Editing a minibinder against a pyridoxamine 5'-phosphate oxidase family protein

The binder covered a surface made of a short strand, the loops around it and two neighbouring helical stretches, where several arginines and a histidine lay among small hydrophobic patches. This surface belonged to a pyridoxamine 5'-phosphate oxidase family protein from Acetobacteraceae, and the binder was a 68-residue miniprotein that faced it with a four-stranded sheet.

Target sequence: MDQVQTLDQGSDPGHIIEDEAALRASYPPARYLRILDRLDEGSRLFIHRSPLLIIGSADAESGIDLSPRGGSPGFVRVLNDYRLAIPDRAGNNRLDTMRNILVTRQVGLFFLVPGTPETLRIKGEARLSTDPQLISGFTPRDRGNLAIVVTVHCAFIHCAKALNHAQIWSSATTLT

Starting binder sequence: MVKAVIVEFDDEYSLIIYDDDKNEDFIRIDYLKKPKEFFVYIDEESEPTEEDLEFIKEEVKEFIEFVK

On the target, the strand ran from R77 to N80. One helix carried E41, R44, L45 and H48, and the other ended in P140 and R141.

All structures and effects described here were computed from a model's assessment of the interface, and none was measured. Each variant was made from the best design so far, called the reference, and compared with it. Edits always refer to binder positions.

1. E12K, on the binder's second strand, was expected to reduce affinity. The original glutamate formed a salt bridge with target R77 and a hydrogen bond with target H48. With lysine there, the model could not place the binder reliably, so the new contacts were unknown. A likely explanation was that reversing the charge turned attraction to R77 into repulsion. The starting design remained the reference.

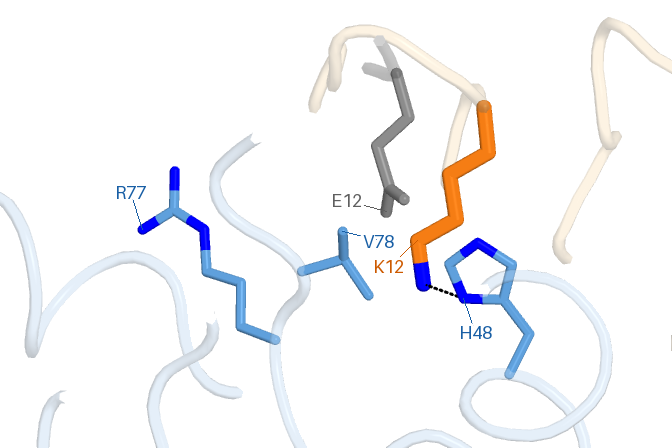
E12K is shown with the old side chain in gray, the new one in orange and target residues H48, R77 and V78 in blue. The close-ups each come from a single predicted structure, whose polar contacts are dashed; the text follows the consensus of the predictions, so the two can differ.

2. D25W, on the third strand, was also predicted to reduce affinity. Binder D25 rested against target P140 and R141 and hydrogen-bonded to the backbone of R141. The tryptophan variant had no dependable binding position to inspect, but a large aromatic ring was plausibly a poor substitute for a short polar group so close to the target's main chain. The edit was dropped.

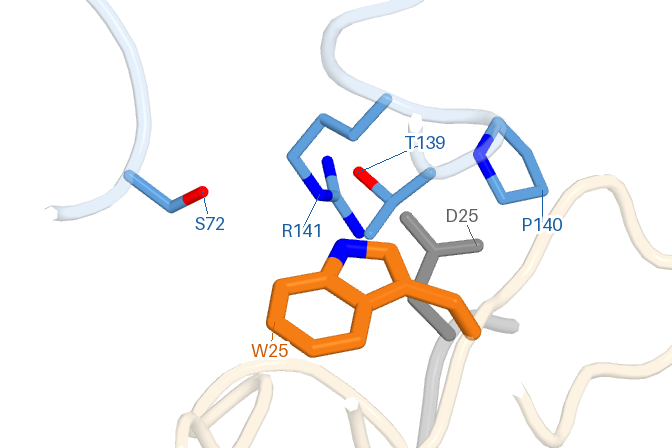
D25W is shown with target S72, T139, P140 and R141.

3. For F9L, on the first strand, the expected affinity was essentially unchanged. The phenylalanine lay against target R77 and L79, whereas the smaller leucine only grazed R77, V78 and L79. Elsewhere, binder D11 gained a salt bridge with target R44, and binder R28 gained one with target D142. These may have offset the looser packing. With no net gain, F9 stayed.

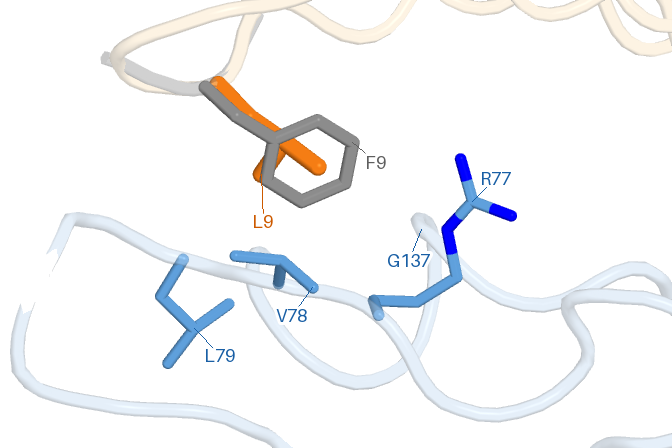
F9L is shown with target R77, V78, L79 and G137.

4. D25P was expected to reduce affinity. The aspartate's hold on target P140 and R141 gave way to a complex too uncertain to interpret. Proline has no side-chain group for hydrogen bonding, and its ring tends to disrupt strands, so either property could have been responsible. The reference did not change.

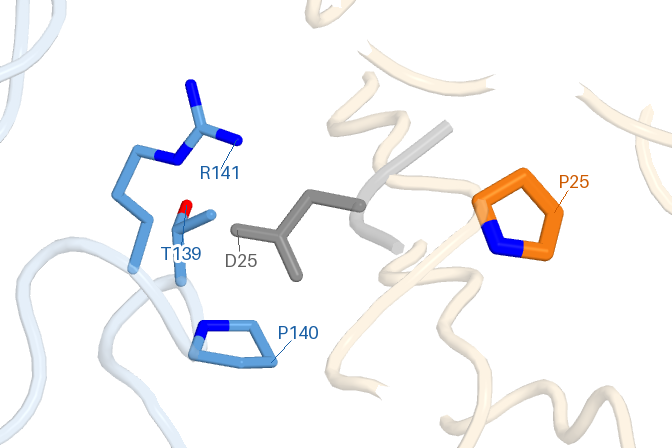
D25P is shown with target T139, P140 and R141.

5. E37K, on the fourth strand, was expected to enhance affinity. Both glutamate and lysine made only glancing contact with target L45. Binder Y41 gained packing against target S72 but lost its hydrogen bond to the backbone of target H48. These contacts did not explain the improvement, although the change in charge could have acted at longer range. The variant became the reference.

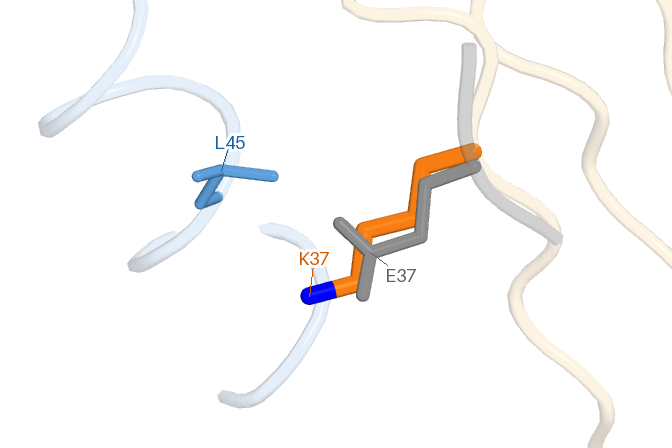
E37K is shown with target L45.

6. Enhanced affinity was also predicted for P35M, in the loop before the fourth strand. In the reference, the proline touched only target E41, while methionine reached both E41 and L45. Its long, flexible, nonpolar side chain probably covered the leucine on this helix more effectively. Binder R28 also came to rest against target R77, and binder D11 was no longer close to the like-charged target D81. M35 was carried forward alongside K37.

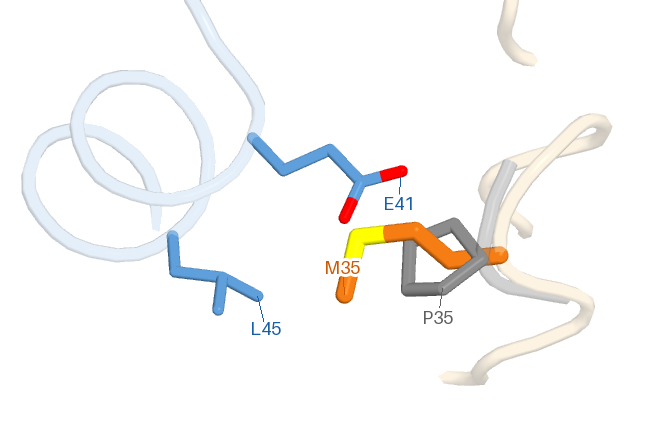
P35M is shown with target E41 and L45.

7. I6V, D10E and K68Q together were expected to enhance affinity. Binder positions 6, on the first strand, and 68, at the chain's end, had no lasting contact with the target before or after. Position 10, in a loop, kept its backbone-to-backbone hydrogen bond with target L79 and its packing against N80, and the longer glutamate added a hydrogen bond to N80. Binder D11 gained a salt bridge with target R44, though it again approached target D81, and binder S14 recovered a hydrogen bond to target R77. The extra reach of E10 was a plausible contributor, but no variant separated the three edits. All entered the reference.

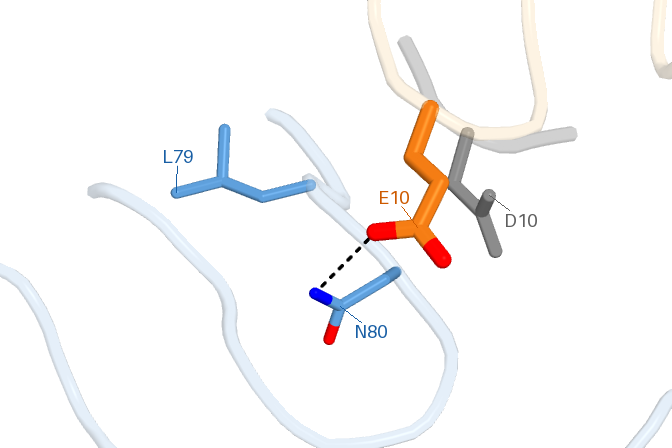
D10E is shown with target L79 and N80.

8. D25I was expected to reduce affinity sharply. Where aspartate had touched target P140 and bonded to the backbone of R141, isoleucine merely brushed R141. The losses extended across the interface: binder E10 gave up its backbone bond with target L79, and binder L32 came away from target R44. This suggested that a branched, nonpolar residue at position 25 unsettled the seating of the whole sheet. It was not kept.

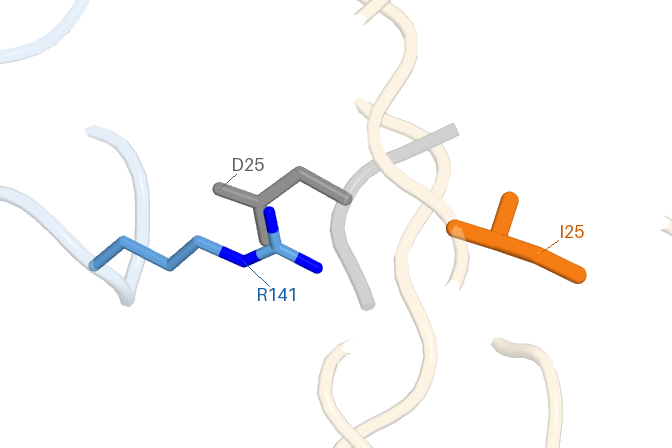
D25I is shown with target R141, with the old binder superimposed on the new pose.

9. D25P, now made in the updated reference, brought a large reduction in expected affinity. This time the contacts could be read, and proline had no persistent ones with the target. Both the packing on target P140 and the hydrogen bond to the R141 backbone were gone. The edits accumulated elsewhere evidently did not make up for this, and D25 was retained.

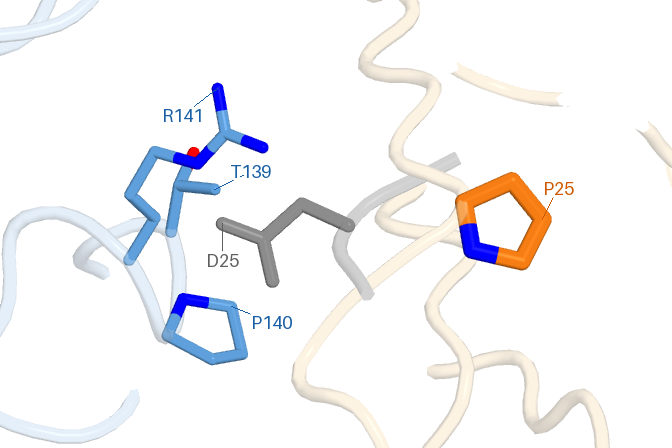
D25P is shown with target T139, P140 and R141.

10. With R28N, on the third strand, affinity was predicted to fall steeply. The arginine had hydrogen-bonded to target S72 and the backbone of P73, and lay against G74 and R77 despite sharing the charge of R77. Asparagine instead bonded to target R77 and touched T139, leaving the S72–G74 loop behind. Binder D30 gained a hydrogen bond to target H48, but binder E10 lost its bonds to target L79 and N80. Reaching the loop appeared to matter more than relieving the charge repulsion, and R28 stayed.

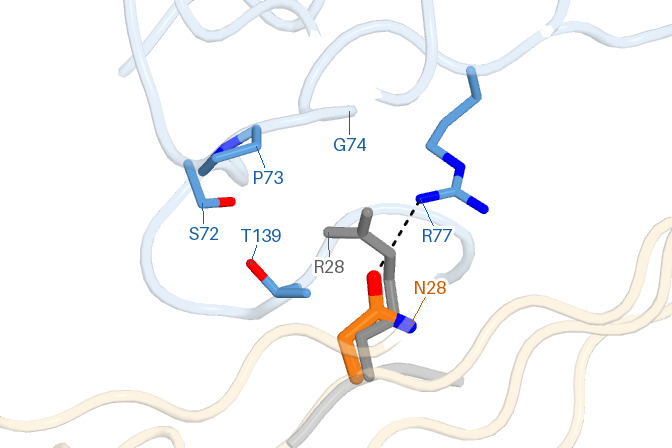
R28N is shown with target S72, P73, G74, R77 and T139.

11. D25S was expected to leave affinity about the same. Serine lost the packing against target P140 but preserved the hydrogen bond to the R141 backbone, while binder I16 gained contact with target G137. Set beside tryptophan, proline and isoleucine, this implied that position 25 needed a small hydrogen-bonding residue more than a negative charge. The reference kept its aspartate.

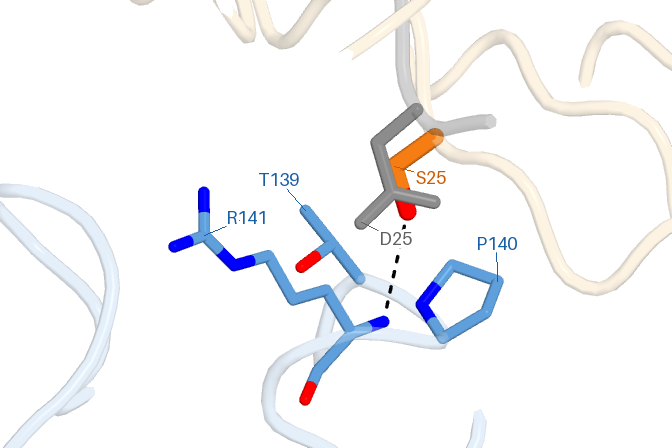
D25S is shown with target T139, P140 and R141.

12. F39I, on the fourth strand, was expected to enhance affinity. Phenylalanine had covered target L45 and H48, while isoleucine touched only H48. Around it, binder D30 gained a hydrogen bond to target H48, and binder Y41 regained its bond to the H48 backbone while leaving target S72. Binder R28 exchanged its bonds to target S72 and P73 for one to the backbone of G74. The smaller side chain may have let its polar neighbours settle more closely around the histidine. This variant became the reference.

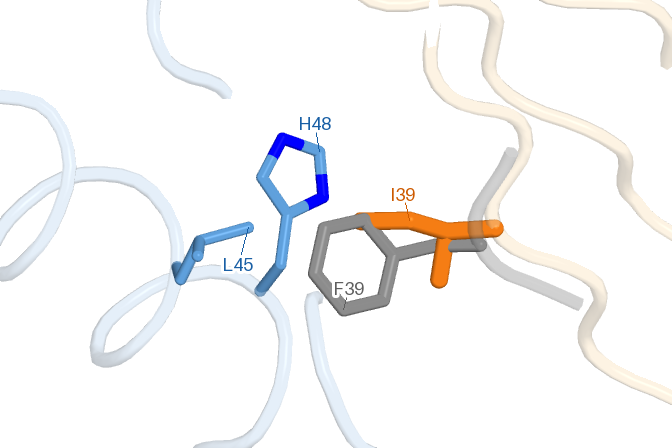
F39I is shown with target L45 and H48.

13. The combination of D11W, D25G and D43I was predicted to reduce affinity greatly. In the binder's first loop, W11 lay against target R44, N80 and D81 and hydrogen-bonded to D81, but lacked the aspartate's salt bridge with R44. Binder D25 had by now spread over target T139 to R141 and added a salt bridge with R141, whereas glycine scarcely reached P140. At loop position 43, isoleucine traded a salt bridge with target R141 for packing on T139. Binder E12 and L32 also lost their contacts with target R44, and binder E10 its hydrogen bond to target N80. Removing acidic partners from the target's arginines was a likely cause, though no single edit could be blamed. None was kept.

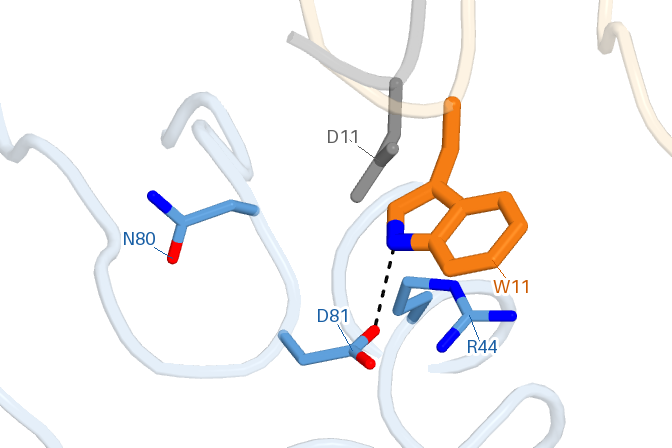
D11W is shown with target R44, N80 and D81.

14. A large reduction in affinity was expected from S14G, D25S and M35L together. Glycine on the second strand lost the serine's hydrogen bond to target R77. S25 kept only the bond to the target R141 backbone, and L35 touched target E41 and L45 but, unlike methionine in this reference, missed R44. Binder E12 and L32 also lost hold of R44, while binder E45 gained a salt bridge with target R141. Since D25S alone had been neutral in an earlier reference, suspicion fell on the other edits or on the combination. The variant was discarded.

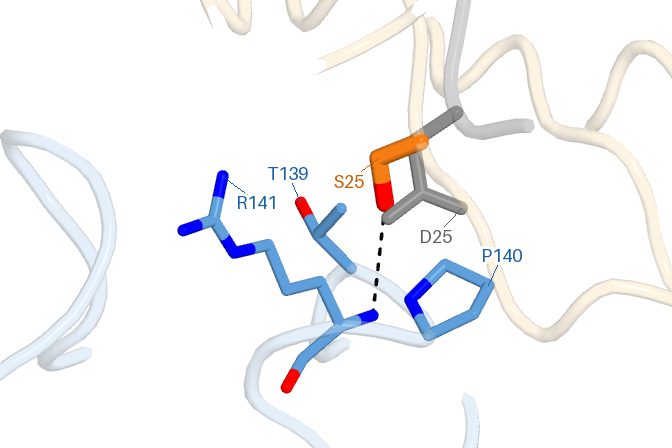
D25S is shown with target T139, P140 and R141.

15. E12G, R28K and K34R in combination were expected to reduce affinity markedly. Glycine gave up the salt bridges from binder E12 to target R44 and R77, along with its hydrogen bond to H48. K28 bonded to target S72 and the P73 backbone in place of G74, and formed a salt bridge with target D142. In the binder's loop, R34 kept the lysine's salt bridge with target D81 but sat near the like-charged R44. The binder shifted on the target, costing binder F9 its packing on target L79 and binder E10 its bonds to L79 and N80. New contacts, such as binder V5 against target P140, apparently did not compensate. Loss of E12 was a plausible cause, given variant 1, but was not isolated here. The reference stood.

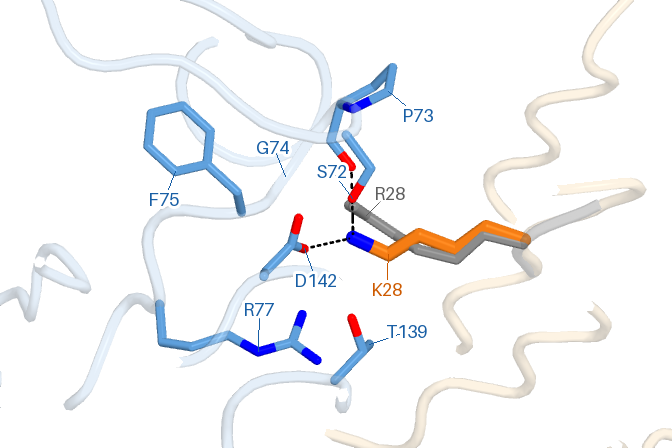
R28K is shown with target S72, P73, G74, F75, R77, T139 and D142, with the old binder superimposed on the new pose.

16. D43E made no appreciable difference to the expected affinity. Glutamate kept the salt bridge with target R141, although binder D25 no longer packed against that arginine. Either length of acidic side chain seemed to serve in this loop, and the edit was not adopted.

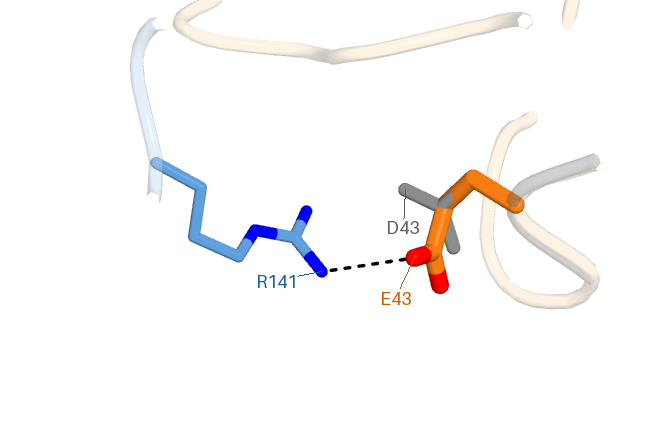
D43E is shown with target R141.

The best design overall was variant 12, which carried I6V, D10E, P35M, E37K, F39I and K68Q. Its interface was modelled with confidence, and its predicted affinity was far higher than that of the starting design.

Final binder sequence: MVKAVVVEFEDEYSLIIYDDDKNEDFIRIDYLKKMKKFIVYIDEESEPTEEDLEFIKEEVKEFIEFVQ

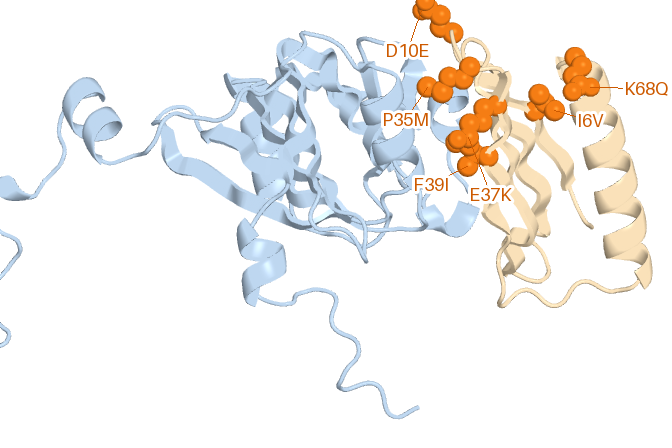
The final complex is shown with the target in pale blue, the binder in pale orange and the side chains that differ from the start as orange spheres.

The predictions favored a binder that met the target's arginines with acidic side chains: binder E12 between target R44 and R77, D11 at R44, D30 at R77, and D25 and D43 at R141. They also favored hydrogen bonds to the target's main chain. These came from the backbone of binder E10 at target L79, a small polar residue at position 25 beside R141, a long side chain at position 28 reaching the S72–G74 loop, and binder Y41 at H48. For nonpolar packing, methionine was preferred to proline at binder position 35, against target L45, and isoleucine to phenylalanine at position 39, beside target H48. Lysine at position 37 was favored for reasons the contacts did not reveal.

The predictions argued against a positive charge at binder position 12, tryptophan, isoleucine or proline at position 25, and shortening R28 to asparagine. Combinations that stripped away acidic or hydrogen-bonding side chains facing target R44, R77 and R141 were likewise disfavored, even when they added contacts elsewhere.